A leucine on a strand of alkylmercury lyase, flanked by glycines nearby in the chain, lay at the heart of the site covered by a designed nanobody (VHH). All structures and binding outcomes described here were computed, and none came from an experiment. Residues are numbered sequentially along each chain, not by an antibody scheme.

Target sequence: MDIELLVVNDCPSQETAAALLRHVLDEAGLPGTPIRTVTVTSQRQAEGLGFTGSPTIRIDGRDPFAEPGRPAGLSCRLYPTASGLAGLPEPGPLRQALERAARTPHT

Starting nanobody: QLQLVESGGGLVQAGGSLRLSCTASGSSMGSGWFRQGPGKEREFVAVIYSPDGYTYYVDSVKGRFTISRDNAKNTLYLQMNSLKSEDTAVYYCAAATKYRGKYYTYWGKGTRVTVSS

A model of the two together, with the target as the first chain:
Amino acid sequence: MDIELLVVNDCPSQETAAALLRHVLDEAGLPGTPIRTVTVTSQRQAEGLGFTGSPTIRIDGRDPFAEPGRPAGLSCRLYPTASGLAGLPEPGPLRQALERAARTPHT
Amino acid sequence: QLQLVESGGGLVQAGGSLRLSCTASGSSMGSGWFRQGPGKEREFVAVIYSPDGYTYYVDSVKGRFTISRDNAKNTLYLQMNSLKSEDTAVYYCAAATKYRGKYYTYWGKGTRVTVSS
């Protein structure tokens, strides 16, 4: 399983996003899974990666919260959650995505 | 402190249109609309990001609802077209702020929209 955390420079959510990922990985029975942080520094890099805002979480190269038609860019990202407009996705849907990836052979 | 006041709700026939407004005092990094139907949990409707103006919608309203913002008036809008009975809800304005690396959502009191068949 390949976990990426994509952020812009000085993303205020980077540490809290990493902590969320670690917590949810532990709950999913995947302790010790490495998280690779990728810093996106230019519009061209964002376009090459399909990066649509900071922070973005990818599980085996796919963003489980991807929004079709979202343009690549160095913007902040907001996640709609039951508690409002947040800087991070909801833990439940994130855990479900990690659990699905753990049961599915990487292709 | 961010304060939000909604207006524009009312009774409308199915197929009709309404425009909701939300005036804000203060700044935010993004604003949106949520709604709560009878006996349901509050759900996301639309968001507009500041300052880029990027918009995102829940699938059930795409093509029918348009979120927009007039920065000179500090006013957020939701244009609702082709209304359906399932759009009946209290609509809440929401705004995201950032404090010490954490995001907070501020809410308005809501405006009621009733769509009759």
């Amino acid at each position: 399983m390949d976990i990426e955390l994509l952020v812009v420079n000085d993303c205020p959510s980077q540490e809290t996003a990493a902590a969320l990922l670690r917590h949810v990985l532990d709950e999913a029975g995947l302790p010790g899974t490495p998280i690779r942080t990728v810093t996106v520094t230019s519009q061209r890099q964002a376009e090459g990666l399909g990066f649509t805002g900071s922070p973005t979480i990818r599980i085996d190269g796919r963003d489980p919260f991807a929004e079709p038609g979202r343009p690549a860019g160095l913007s902040c990202r907001l996640y709609p959650t039951a508690s409002g407009l947040a800087g991070l996705p909801e833990p439940g849907p994130l855990r479900q995505a990690l659990e699905r990836a753990a049961r599915t052979p990487h292709t | 402190q961010l304060q939000l006041v909604e207006s524009g709700g009312g009774l409308v026939q199915a197929g009709g249109s309404l425009r909701l407004s939300c005036t804000a005092s203060g700044s935010s990094m993004g604003s949106g609309w949520f709604r709560q139907g009878p006996g349901k949990e509050r759900e996301f409707v639309a968001v507009i990001y500041s300052p880029d103006g990027y918009t995102y919608y829940v699938d059930s309203v795409k093509g029918r609802f348009t979120i927009s913002r007039d920065n000179a008036k500090n006013t957020l809008y939701l244009q609702m077209n082709s209304l359906k009975s399932e759009d009946t809800a209290v609509y809440y304005c929401a705004a995201a702020t950032k404090y010490r690396g954490k995001y907070y959502t501020y809410w308005g009191k809501g405006t009621r929209v009733t769509v009759s068949s």

That leucine, target L85, met binder F34, V47 and A96, and its backbone was hydrogen-bonded to binder T105. Binder F34, T105 and W107 covered target G84, while Y49 and Y103 lay against target L78. Farther out, binder M29, F44, Y54 and Y56 touched target C76, P80, R70 and E67, respectively. Each mutant was built on and compared with the current lead, initially this design.

The V47S/Y103N/T105P mutant was predicted to diminish binding sharply. Binder V47 had touched target L85, Y103 had covered target L78 and G87, and T105 had hydrogen-bonded to the L85 backbone. No reliable complex emerged. Lost nonpolar surface and a proline-constrained backbone were both plausible causes.

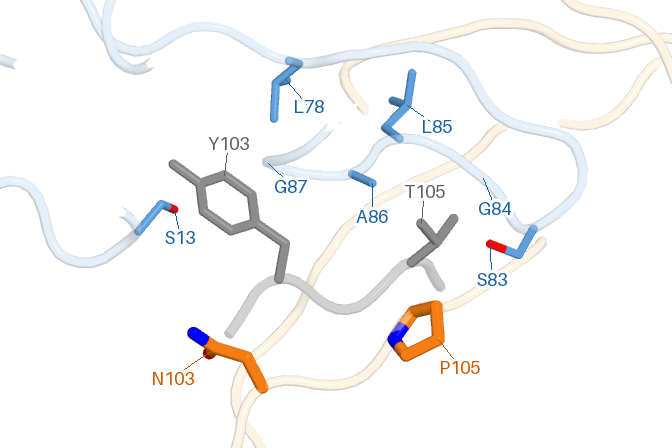
Y103N/T105P overlaid on the earlier pose near target L78, L85 and G87, with old side chains gray, new ones orange and target residues blue. The close-ups each come from a single predicted structure, whose polar contacts are dashed; the description keeps to bonds found in a majority of the models.

S31G/G32L/Y49H was also predicted to diminish binding greatly, and its placement was uncertain. Binder S31 and G32 had only grazed target L85, whereas Y49 had rested on target R70 and L78 and hydrogen-bonded to the L78 backbone. Histidine may have been too short for that bond, or leucine too bulky for a glycine's place.

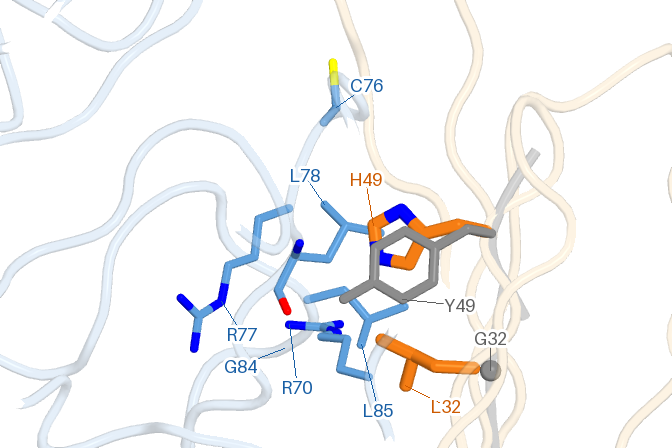
Y49H/G32L overlaid on the earlier pose beside target R70, L78 and L85.

T105N alone was predicted to boost binding and became the current lead. Asparagine kept the hydrogen bond to the target L85 backbone but leaned on L85 instead of G84, and binder Y54 gained contact with target P68. A small polar residue apparently suited this strand, where backbone groups were available as partners.

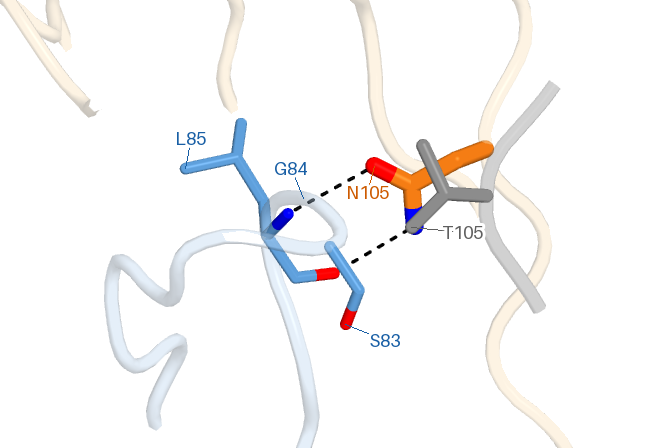
T105N beside target S83, G84 and L85.

On that background, Y49R/Y54F/Y103R was predicted to diminish binding severely. In the lead, binder Y49 hydrogen-bonded to target E67 and the L78 backbone, Y54 to the target E67 and P68 backbone, and Y103 covered target L78 and G87. The mutant could not be placed reliably. Charged, flexible arginines probably made poor substitutes for rings lying against a leucine.

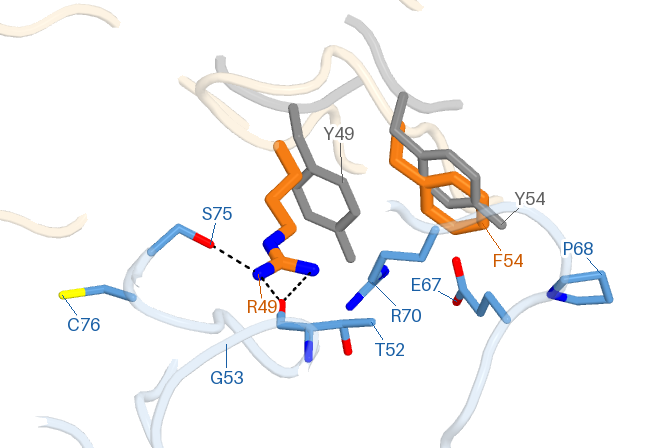
Y49R/Y54F with target E67, P68 and R70.

A large drop in predicted binding followed G32S/Y54T/G101E, with no dependable model of the complex. Binder G32 and G101 had merely brushed target L85 and P12, but Y54 had spanned the target loop from E67 to R70. Losing that ring was a likely contributor, although it was not isolated.

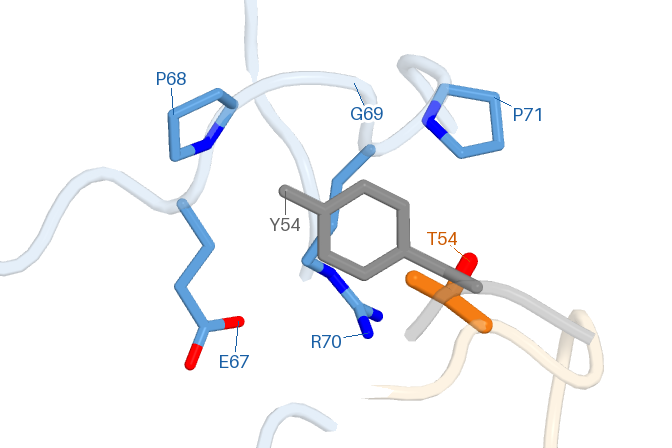
Y54T beside the target loop from E67 to P71.

V47I/Y54W/Y103A was likewise predicted to diminish binding strongly, leaving the nanobody without a settled position. Alanine removed the ring that had covered target L78 and G87. The larger residues at binder positions 47 and 54 might also have crowded target L85 and the E67 loop.

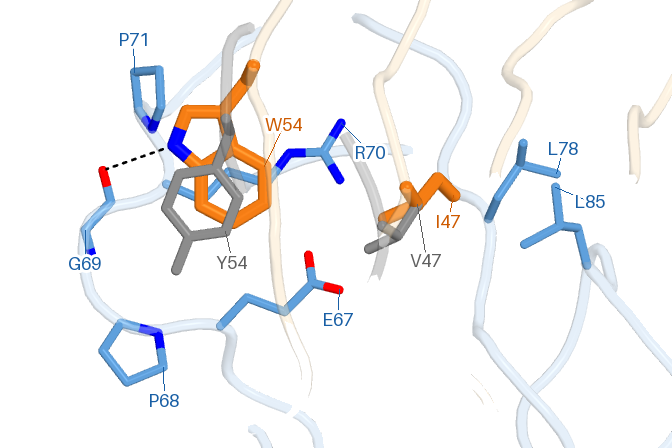
Y54W/V47I with target E67 to P71, L78 and L85.

Y54F/K98L/Y103W left predicted binding about the same and was not kept. Binder F54 stayed on the target loop and reached P71, but lacked the tyrosine's hydrogen bonds. Binder L98 touched target P12 where lysine had touched C76, while W103 added target C76 to L78 and G87. Binder N105 lost its packing against target L85. Gains and losses may have cancelled.

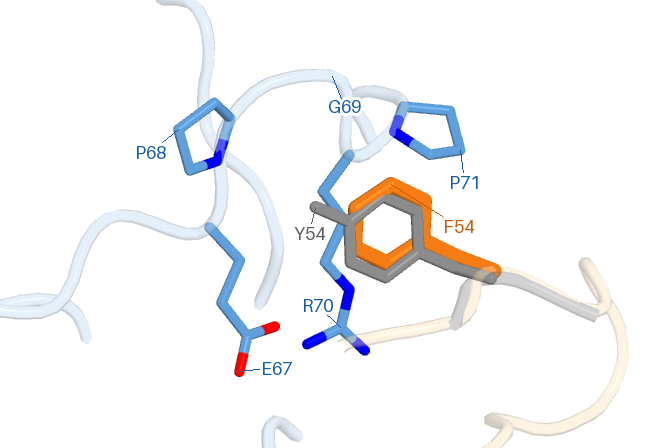
Y54F against target E67, G69, R70 and P71.

The S31L/Y49I/Y54S combination was predicted to diminish binding drastically and gave no credible complex. It removed the binder tyrosines that had held target L78 and the E67 loop through packing and hydrogen bonds. It also enlarged binder position 31 beside target L85, so any of the mutations could have been responsible.

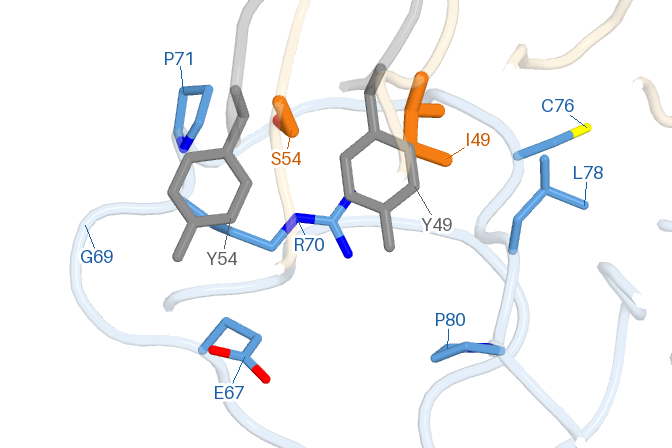
Y54S/Y49I near target E67, R70 and L78.

By itself, S31R was predicted to diminish binding greatly. Binder S31 had scarcely touched target L85, and the mutant had no reliable pose, so lost contacts did not explain the result. The position may have lacked room for a long, charged side chain near the leucine.

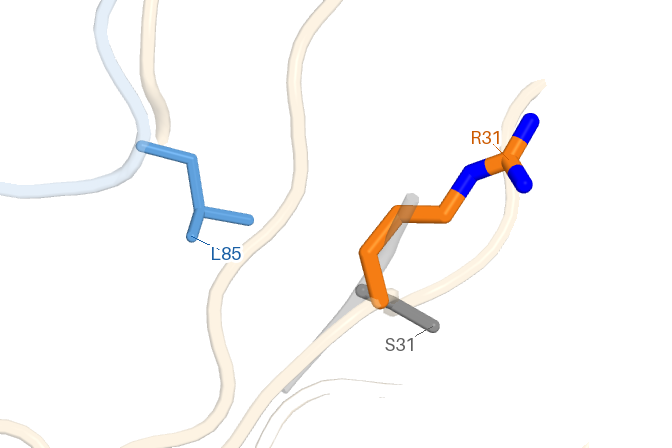
S31R overlaid on the earlier pose next to target L85.

With Y49K/D52E/Y56N, predicted binding fell steeply, and no convincing arrangement was found. Binder Y49 had linked target E67, R70 and L78, D52 had formed a salt bridge with target R70, and Y56 had rested on target E67. Because glutamate preserved the charge, the missing aromatic rings seemed the likelier cause.

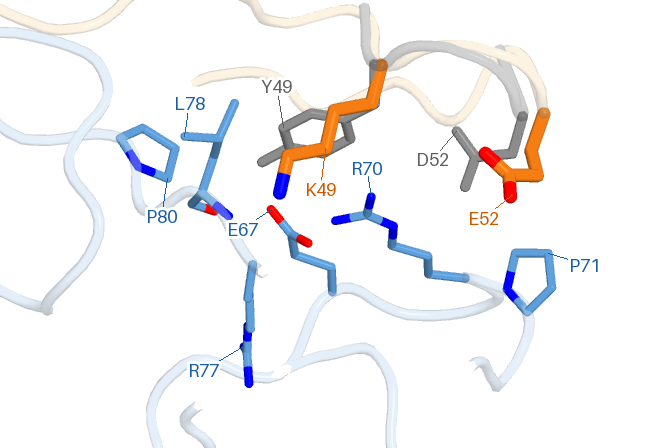
Y49K/D52E overlaid on the earlier pose near target E67, R70 and L78.

S28A/M29Y/Y103W was predicted to boost binding and was carried forward with N105 as the current lead. Binder M29 had touched target C76 and L78, whereas Y29 lay on C76 and hydrogen-bonded to its backbone. Binder W103 kept target L78 and G87 and extended to P12 and C76, while A28 made no lasting contact. Elsewhere, binder F34 gained target P80 and K98 gained target P12, although some packing on target E67 and L85 was lost. The larger aromatics plausibly engaged the C76 loop better, but neither could be credited alone.

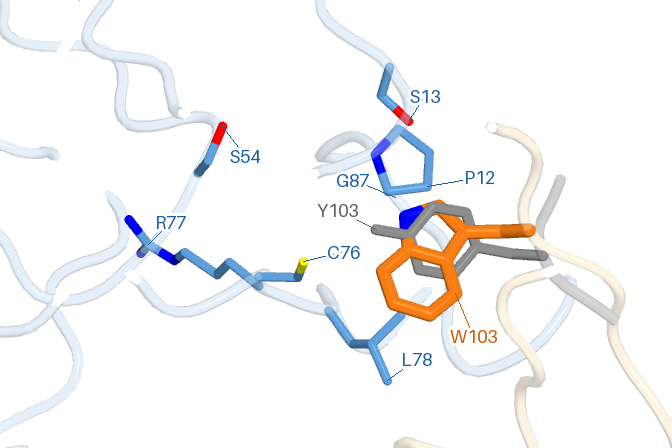
Y103W among target P12, C76, L78 and G87.

The single mutation Y54F was predicted to diminish binding. The ring still lay along target E67, G69 and R70 and reached P71, and binder Y56 regained target E67. However, both the contact with target P68 and the hydrogen bond to its backbone disappeared. This suggested that the tyrosine hydroxyl helped secure the loop, and that companion mutations had offset its loss earlier.

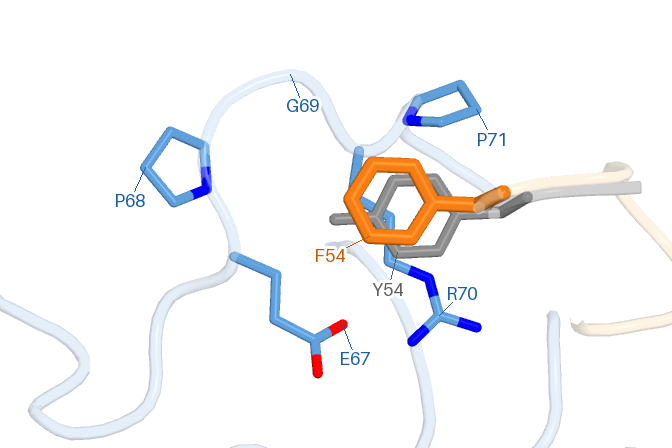
Y54F beside target P68 and its loop neighbours.

Y54F/Y99E/W103F/N105T made little difference to predicted binding, so the lead was retained. Binder F54 again lacked the bond to target P68, and F103 kept target C76, L78 and G87 but lost P12. Binder T105 preserved the bond to the target L85 backbone, and position 99 had no steady contact before or after. New packing of binder Y49 and Y56 on target E67, and of binder A96 on target L85, may have compensated.

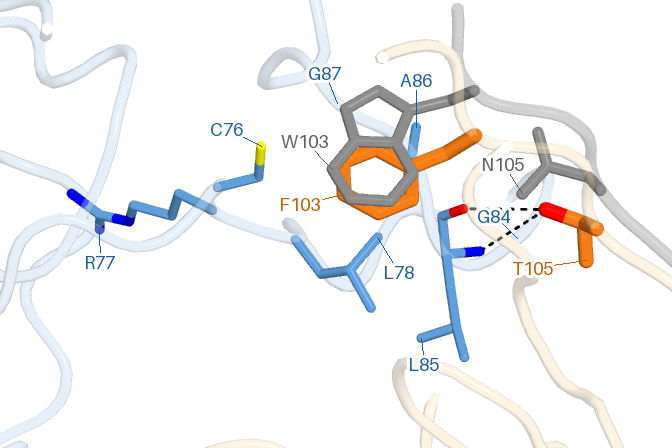
W103F/N105T with target C76, L78, L85 and G87.

Y29E was predicted to diminish binding markedly. Glutamate gave up the tyrosine's packing and backbone hydrogen bond at target C76 and only skimmed L78. Binder F34 and W103 also lost target P80 and P12, respectively. A carboxylate, which is costly to strip of water, appeared ill suited to this largely nonpolar patch.

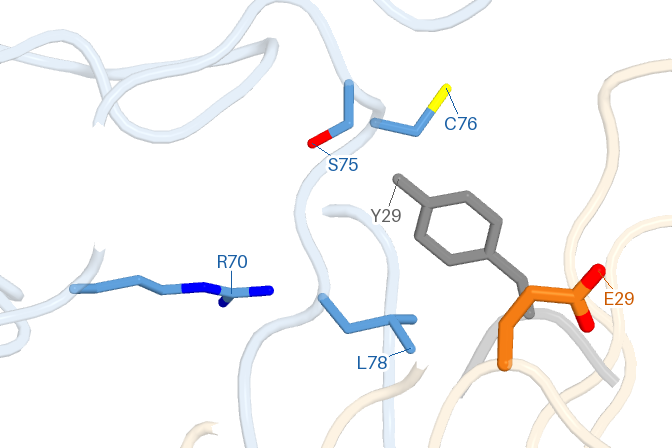
Y29E near target S75, C76 and L78.

For Y29F/Y54N/G101K, the prediction was a large loss of binding. Binder F29 touched target C76 and L78 without the backbone hydrogen bond, and N54 touched only target P71 in place of the stretch from E67 to R70. Binder K101 remained marginal, near target D10 and P12. Loosening the hold on both loops together probably accounted for the decline.

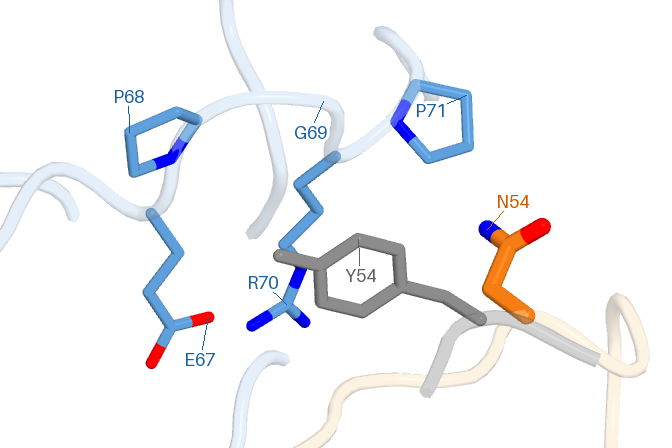
Y54N alongside target E67 to P71.

G30A/K98L/Y104V/N105T was predicted to boost binding and became the current lead. Binder L98 kept target P12 but lost C76 and a hydrogen bond to the target D10 backbone. Binder T105 retained the target L85 backbone bond and regained G84, A30 stayed marginal, and V104 had no steady contact. Binder A96 and Y56 recovered target L85 and E67, while binder Y49 lost its hydrogen bond to E67 and D52 its salt bridge to target R70. Better packing may have outweighed these polar losses, but the contacts did not single out a cause.

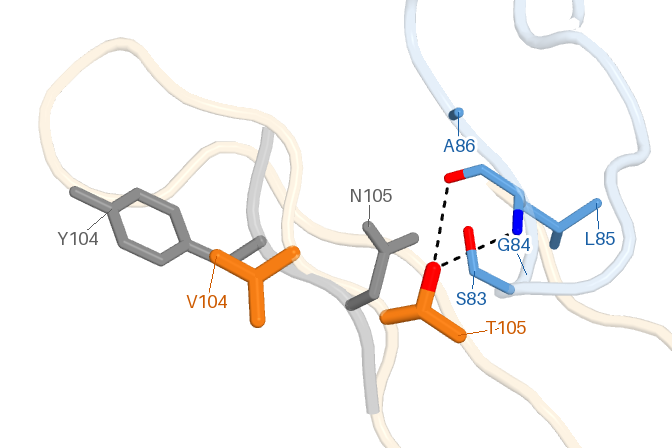
N105T/Y104V near target G84, L85 and A86.

This mutant was the best design overall and was predicted to bind far better than the start. It carried S28A/M29Y/G30A/K98L/Y103W/Y104V, with position 105 back to threonine, and its interface was modelled with confidence.

Final nanobody: QLQLVESGGGLVQAGGSLRLSCTASGSAYASGWFRQGPGKEREFVAVIYSPDGYTYYVDSVKGRFTISRDNAKNTLYLQMNSLKSEDTAVYYCAAATLYRGKWVTYWGKGTRVTVSS

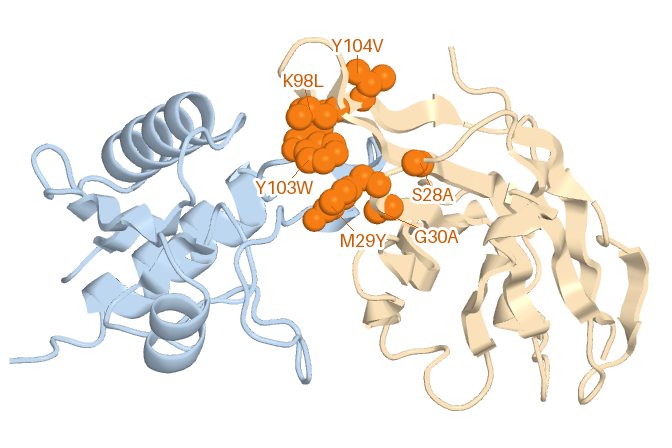
The final complex, with the target pale blue, the binder pale orange and side chains that differ from the start as orange spheres.

Taken together, the predictions favored a binder that covered the target's nonpolar surface and hydrogen-bonded to its exposed backbone. Binder F34, V47, A96 and W107 enclosed target G84 and L85, with F44 on target P80 and L98 on target P12. Tyrosine was favored at binder positions 29, 49 and 54, where it combined packing with bonds to the backbone of target C76, L78 and P68, although position 49 was never varied alone. Binder position 103 appeared to need an aromatic ring over target L78 and G87, and position 105 a small polar residue, threonine or asparagine, bonded to target L85. The salt bridge to target R70 seemed dispensable. The predictions disfavored glutamate at binder position 29, arginine at 31, loss of the hydroxyl alone at 54, and combinations that replaced the interface aromatics with small or charged side chains.